The target is an acyl dehydratase from Rhodobacterales.

Target sequence: MESSKDHWYETLSPGTVLSLPDIDCSKARIARHSELFDAYHSVNTSTDNRFGRAIAHGPHPVAQAMASVGNLLPNSLVAMSQLGPWRFLCPAFVGDRLTADATVIGRGAASRGSGTVVLEVRIIDPDGRVSQIGEAHLLVRQRPKPQETA

Starting minibinder sequence: MLTVEEVRERIREAARRVAEELRRTGEPLTLNEEFDVPTEDGPIRMILKFTLEPPDSEADILLLLGQALRFLR

Computed backbone of the complex, before any changes:
Amino acid sequence: MESSKDHWYETLSPGTVLSLPDIDCSKARIARHSELFDAYHSVNTSTDNRFGRAIAHGPHPVAQAMASVGNLLPNSLVAMSQLGPWRFLCPAFVGDRLTADATVIGRGAASRGSGTVVLEVRIIDPDGRVSQIGEAHLLVRQRPKPQETA
Amino acid sequence: MLTVEEVRERIREAARRVAEELRRTGEPLTLNEEFDVPTEDGPIRMILKFTLEPPDSEADILLLLGQALRFLR
């Protein structure tokens, strides 16, 4: 498990894959999401739809994935300079456990102690289908020297 | 350049607008918001690009757009 190590700009070369924790869309988690954000709609609780299953909030997996990315960069992440484009290819359902990964697909030259790293984030349903795919552009610090960490 | 609170207000306004439009039209909507935000390395251009679908609510959209703010310092 690599969550205890910082990923610095230098180690995030194109092709690097960051493993992310699974995303829990259990009924309890989705109900908590609805309560926390006052985001109530019958689609999140009713099975009376063309899928026969209650649908998880589309933003829930995105939020969880980006929190997980942040946890891998506890001291190295300056900011997220872009979120998106993000594509929602098929629904995530209440009760699903989704898998997620992030792959570095680009990296800008470093300047003034940091550089942009571009991630492609995939969220994958239990059937192995890509449910969501999107980009996150992160401004990431270069590995610190003693004066830069104070 | 905007303050962090001004960015939050812009995001809240965008979420409201998008949710209302999604509800009114029932059609997917592409959101593209750009603003300058402060960081300890100076200002950066923040870009939020999403295709959103009914019935995404204002709160869901705010959560999504607000992810960019969680790491501002």

All structures and binding outcomes here are computed predictions, not measurements.

Is binding lost with Asp60Gln, in the second helix of a starting binder that has no reliable placement on the target? No, predicted binding improves, and this design becomes the running best. Gln60 hydrogen-bonds to the target's His33 and His57 and rests against His33, Ala39 and Pro59. Its extra carbon probably brings a polar tip within reach of the histidines.

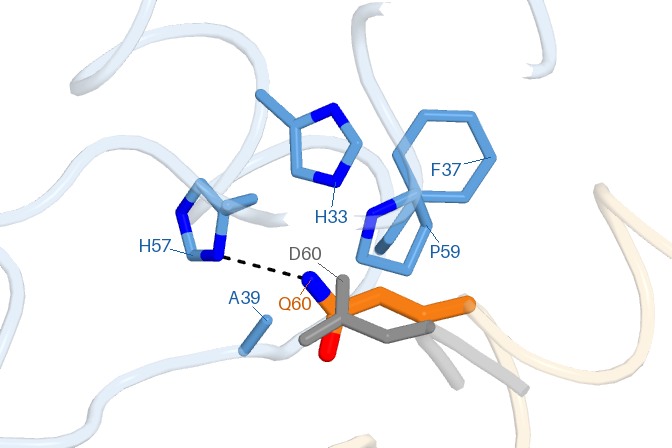
Asp60Gln, with the old side chain in gray, the new one in orange, and target His33, Phe37, Ala39, His57 and Pro59 in blue. Dashes in these pictures mark polar contacts in a single prediction; some don't hold up in repeat predictions, and the text doesn't count them.

Does Leu48Ile, at a second-strand residue that only grazes target Leu83, undermine what the running best does well? No, it is predicted to keep pace, and Leu48 stays. Isoleucine makes the same faint contact, while binder Phe50 picks up target Phe88. So marginal a contact seems indifferent to where the side chain branches.

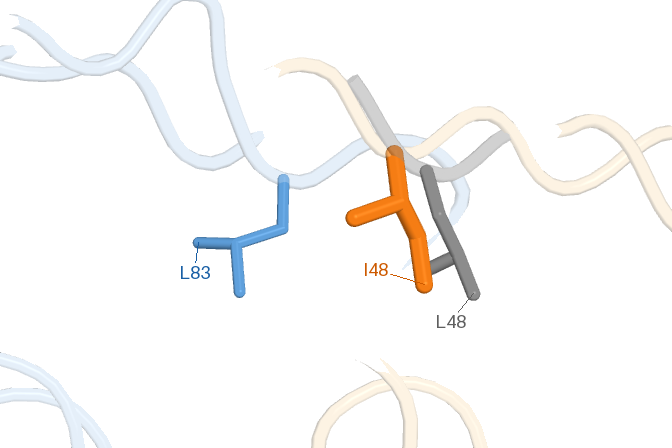
Leu48Ile beside target Leu83.

Binder Lys49, also in the second strand, pairs its backbone with target Leu83 and lies against Gly84. How would Lys49Met change the interaction? It is expected to weaken it, so lysine remains. Methionine keeps both contacts and adds target Pro85, which leaves the decline unexplained by the contacts.

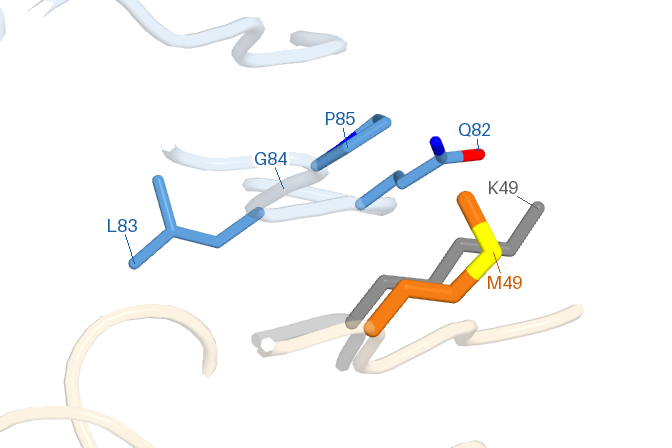
Lys49Met alongside target Gln82, Leu83, Gly84 and Pro85.

How does Ile47His rate, at a strand residue that forms backbone hydrogen bonds with target Ser81 and Leu83 and leans on Gln82? Very harmful, by prediction, and it is dropped. The binder no longer has a dependable placement. Isoleucine branches next to the backbone and favors extended strands, so it may support this pairing better than histidine can.

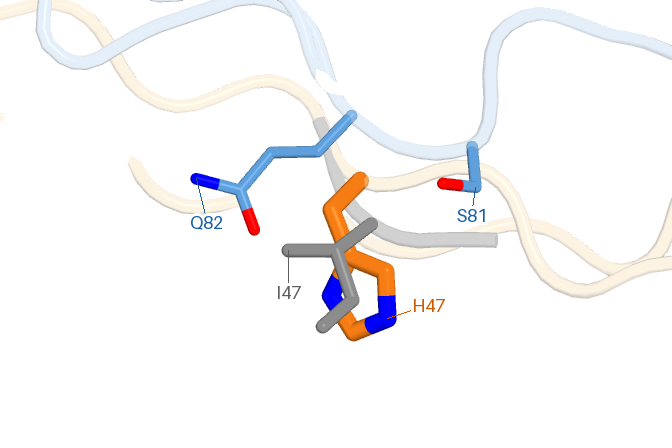
Ile47His near target Ser81 and Gln82.

On the same strand, binder Phe50 sits against target Val62, Leu83 and Trp86. Is it fair to say that Phe50Trp outperforms the running best? No, its predicted binding is far poorer, and Phe50 is retained. No convincing complex emerges. This hydrophobic patch may have room for a single ring but not for the fused rings of tryptophan.

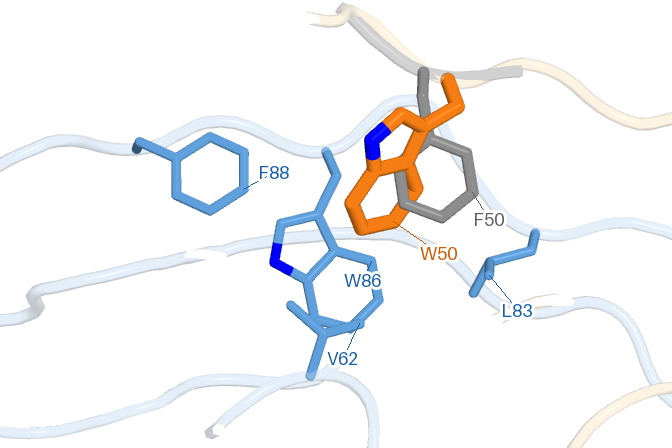
Phe50Trp among target Val62, Leu83, Trp86 and Phe88.

In the binder's second helix, Gln60 hydrogen-bonds to target His33 and His57, and Ala68 touches target Met80. What follows for target engagement from Gln60His + Ala68Pro? Much weaker engagement is predicted, and neither mutation is kept. The binder's position becomes uncertain. Proline may disrupt the helix, and histidine may miss the bonds that glutamine makes, but their effects cannot be separated here.

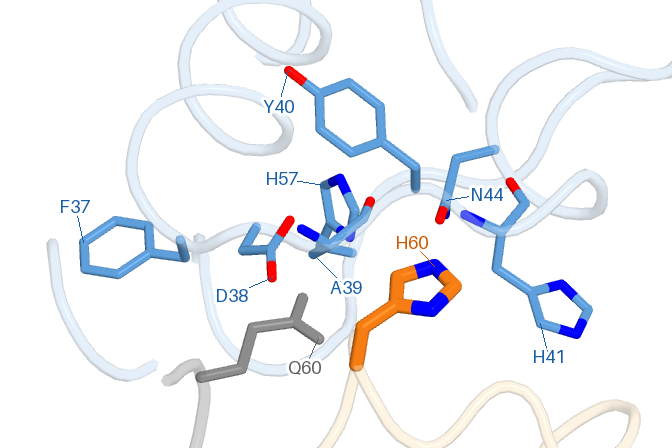
Gln60His, overlaid on the earlier design's pose, near target Phe37, Asp38, Ala39, His41 and His57.

Is binding lost with Ala59Pro, where the second-helix alanine rests on target Phe37? Yes, modelled binding declines, so Ala59 stays. The variant cannot be placed with confidence. Proline restricts the backbone and lacks an amide hydrogen, which could reshape this part of the helix where it meets the target's ring.

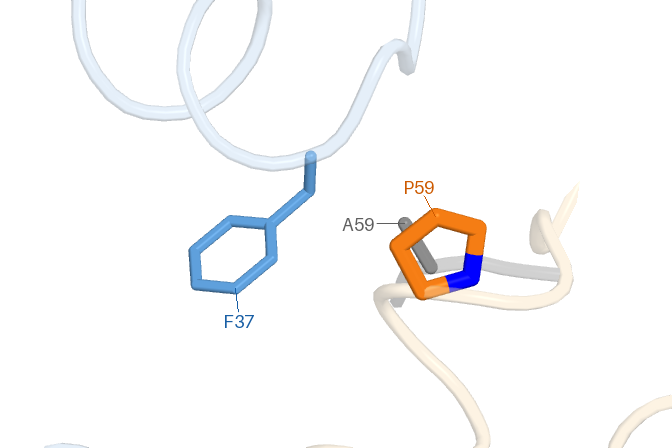
Ala59Pro beside target Phe37.

Does Met46Phe, at a second-strand residue that just brushes target Met80 and Ser81, undermine the running best? Yes, it is predicted to, and it is set aside. With no trustworthy bound arrangement, the cause is unclear. A rigid ring may fit less easily beside the paired strands than flexible methionine does.

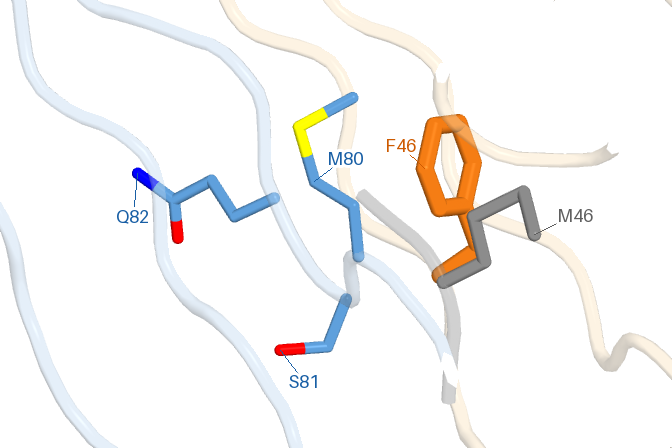
Met46Phe near target Met80, Ser81 and Gln82.

How would Gln60Met change the interaction, given that the glutamine bonds to target His33 and His57 and contacts Ala39 and Pro59? It would greatly weaken predicted binding, so Gln60 is retained. The binder loses its well-defined placement. Methionine is similar in length but lacks the amide, which suggests that this site needs hydrogen bonding as well as reach.

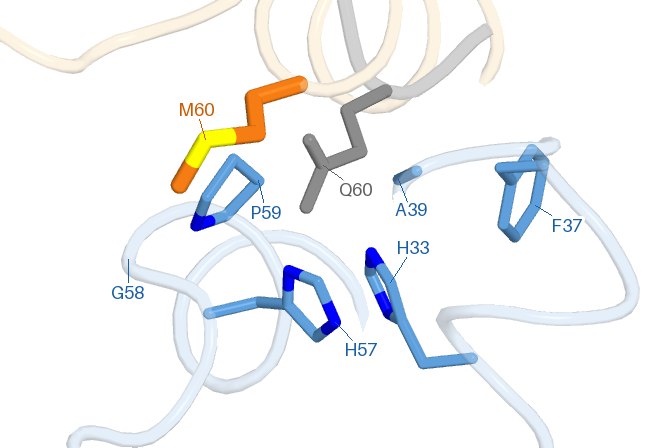
Gln60Met with target His33, Phe37, Ala39, His57, Gly58 and Pro59.

Binder Pro55, in the loop before the second helix, lies against target His41, while Gln60 bonds to target His33 and His57. How does Pro55Ser + Gln60Glu rate? Beneficial, by prediction, and both mutations enter the running best. Ser55 keeps the His41 contact. Glu60 bonds to His33 but not His57, and adds target Phe37 to its packing against His33, Ala39 and Pro59. A carboxylate with glutamine's reach may suit His33, or serine may relax the loop; neither can be credited alone.

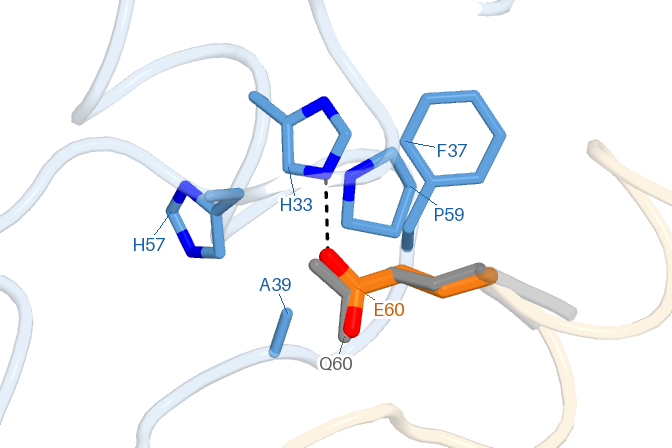
Gln60Glu with target His33, Phe37, Ala39, His57 and Pro59.

Is it fair to say that Asp56Phe, at a loop residue that scarcely reaches target Pro59, outperforms the running best? Yes, by a wide predicted margin, and it is carried forward. Phe56 settles against target Gly58, Pro59 and Phe88. Binder Lys49 gains a backbone hydrogen bond with target Trp86, although binder Phe50 and Ser57 lose touch with target Val62 and Ala39, respectively. The ring probably covers a nonpolar patch that a short, charged aspartate cannot use.

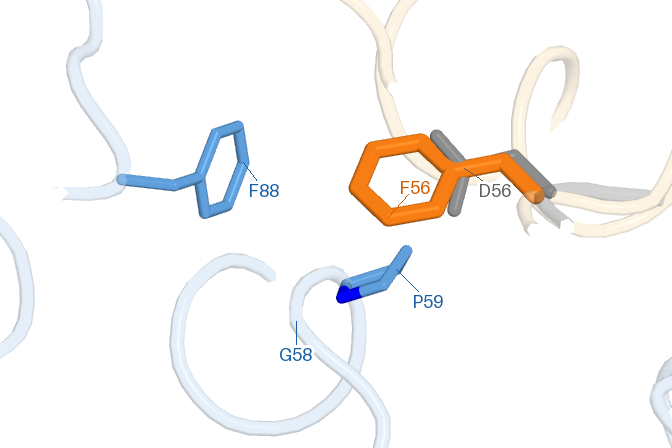
Asp56Phe beside target Gly58, Pro59 and Phe88.

In the binder's loops, Glu40 forms a salt bridge with target Arg141, and Phe56 covers target Gly58, Pro59 and Phe88. What does Glu40Trp + Phe56Val mean for engagement? Weaker engagement is expected, and the pair is dropped. Trp40 lies against target Val78 and Arg141 without the salt bridge, and Val56 reaches only Pro59. Binder Phe50 and Ser57 regain target Val62 and Ala39. The missing charge pair, the smaller side chain at 56, or both could account for the decline.

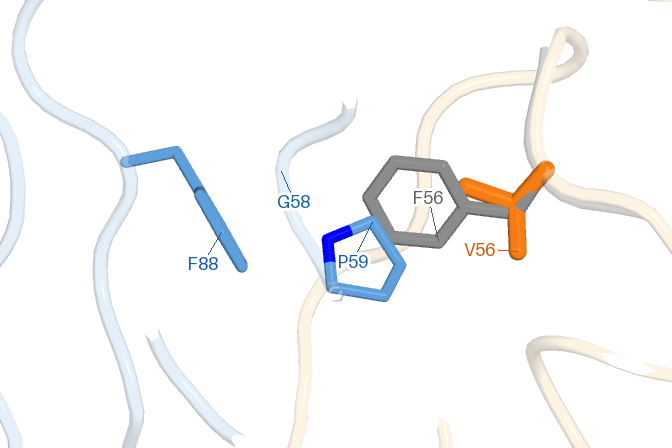
Phe56Val beside target Gly58, Pro59 and Phe88.

Along the binder's second helix, Gln67 contacts target Ala63, Met66 and Leu83, while Ala68 now only skims target Met80 and Leu83. Is binding lost with Gln67Ile + Ala68Trp? Yes, predicted binding falls sharply, and the running best stands. Ile67 trades Ala63 for target Val62, and Trp68 hardly meets Met80. Binder Met46 gains packing with target Met80 and Ser81, as does binder Phe50 with Val62. The added bulk or branching may shift how the helix sits, at a cost these new contacts do not repay.

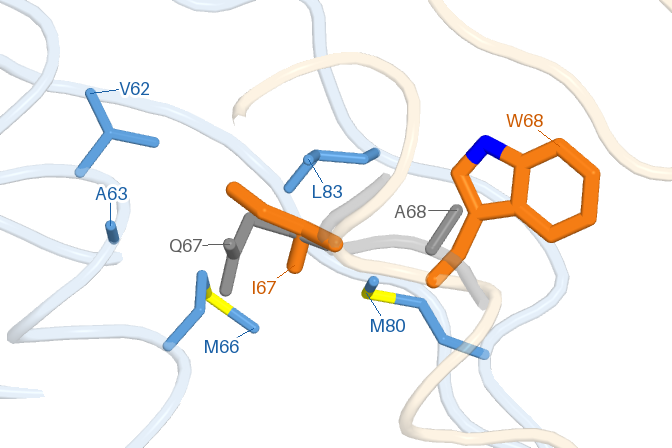
Gln67Ile + Ala68Trp with target Val62, Ala63, Met66, Met80 and Leu83.

Does Met46Leu undermine the running best, where methionine has only glancing contact with target Met80 and Ser81? No, modelled binding is about level, and Met46 stays. Leu46 rests against Ser81. Taken with the phenylalanine result, this suggests that the position accepts an aliphatic side chain more readily than an aromatic one.

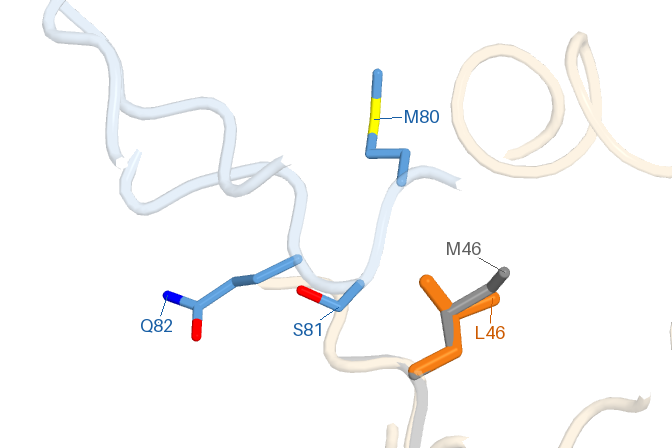
Met46Leu near target Met80, Ser81 and Gln82.

Neither Val18, in the binder's first helix, nor Thr30, in its first strand, makes lasting contact with the target. How would Val18Ala + Thr30Asp change the interaction? It is predicted to strengthen it, and this design becomes the running best. The new residues have no consistent target contact either, so the interface offers no explanation. An effect on the binder's own fold, from either mutation, is possible.

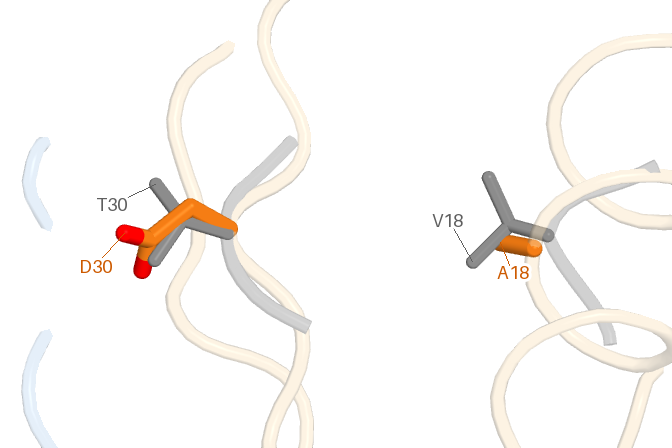
Val18Ala + Thr30Asp, with no target residue close enough to be drawn.

Binder Ser55 touches target His41, while Glu60 bonds to target His33 and nestles against Phe37, Ala39 and Pro59. How does Ser55Phe + Glu60Asp rate? Strongly harmful, as computed, and it is not adopted. Phe55 only grazes target His41 and Ile55, and Asp60 keeps just Pro59. The surrounding contacts shift too: binder Phe56 loses Pro59, and binder Ser57 and Ala59 both lose Phe37, while binder Ala59, Leu63 and Leu64 pick up target Ala39, Pro59 and Phe88, respectively. Aspartate is probably too short to reach His33, in keeping with the starting design, though Phe55 may contribute.

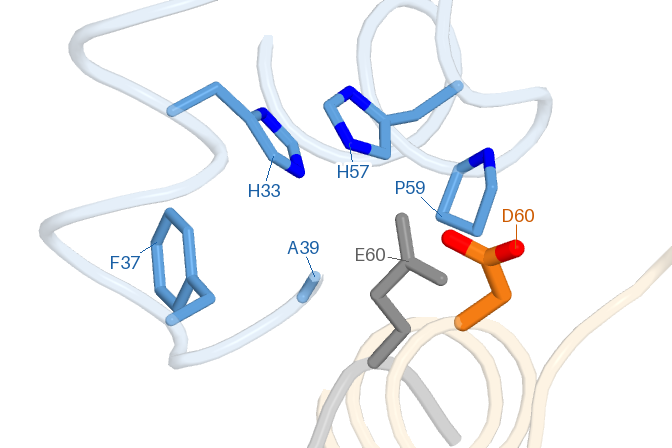
Glu60Asp with target His33, Phe37, Ala39, His57 and Pro59.

One helical turn beyond binder Glu60 and its bond to target His33, binder Leu64 meets target Pro59 and Val62. Is it fair to say that Glu60Gln + Leu64Pro outperforms the running best? No, it is predicted to fall far short, and both mutations are left behind. Gln60 bonds to target His33 and His57, while Pro64 retains only Val62. Binder Gln67 loses target Leu83, although binder Thr39 gains target Val78 and binder Phe50 gains target Val62 and Phe88. Since glutamine serves well in an earlier design, a proline in mid-helix is the likelier cause, but it is not tested alone.

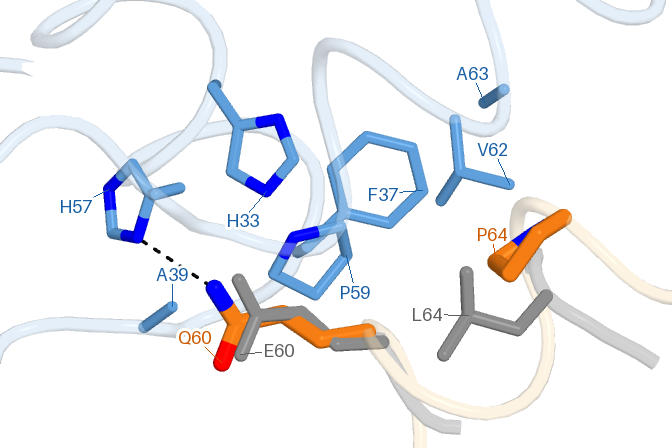
Glu60Gln + Leu64Pro with target His33, Phe37, His57, Pro59, Val62 and Ala63.

The best design overall carries Val18Ala + Thr30Asp + Pro55Ser + Asp56Phe + Asp60Glu. It has a confidently modelled interface and is predicted to bind far better than the start.

Final minibinder sequence: MLTVEEVRERIREAARRAAEELRRTGEPLDLNEEFDVPTEDGPIRMILKFTLEPSFSEAEILLLLGQALRFLR

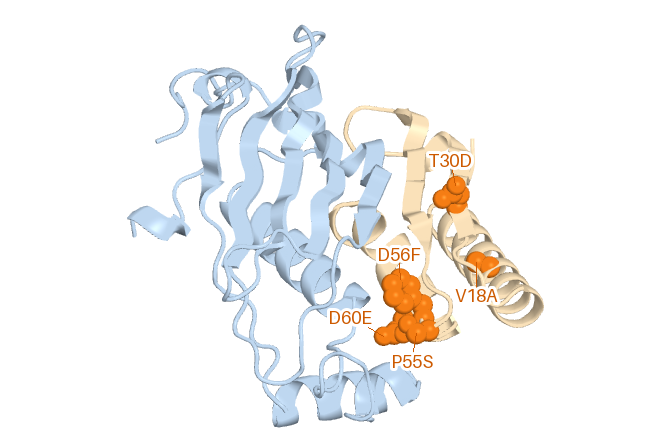
The whole final complex, with the target in pale blue, the binder in pale orange, and side chains that differ from the start as orange spheres.

Against this target, the predictions favor a binder that combines a paired strand with a closely fitted loop and helix. Binder Ile47, Lys49 and Thr51 make backbone hydrogen bonds along target Ser81, Leu83 and Trp86, with isoleucine preferred over histidine at 47 and lysine over methionine at 49. Phenylalanine is favored at binder position 50, against target Leu83 and Trp86, and at 56, over target Gly58, Pro59 and Phe88. Binder position 60 calls for a polar side chain long enough to bond to target His33, either glutamate or glutamine.

Around these anchors, binder Ala59, Leu63, Leu64, Gln67, Ala68 and Phe71 cover a largely nonpolar surface that includes target Phe37, Val62, Met66 and Met80, while the binder's acidic Glu40 and Asp41 pair with target Arg141. The predictions argue against aspartate or methionine at 60, tryptophan at 50, phenylalanine at 46 and proline at 59. With less certainty, because the mutations come in pairs, they also discourage prolines farther along that helix and extra branching or bulk at 67 and 68.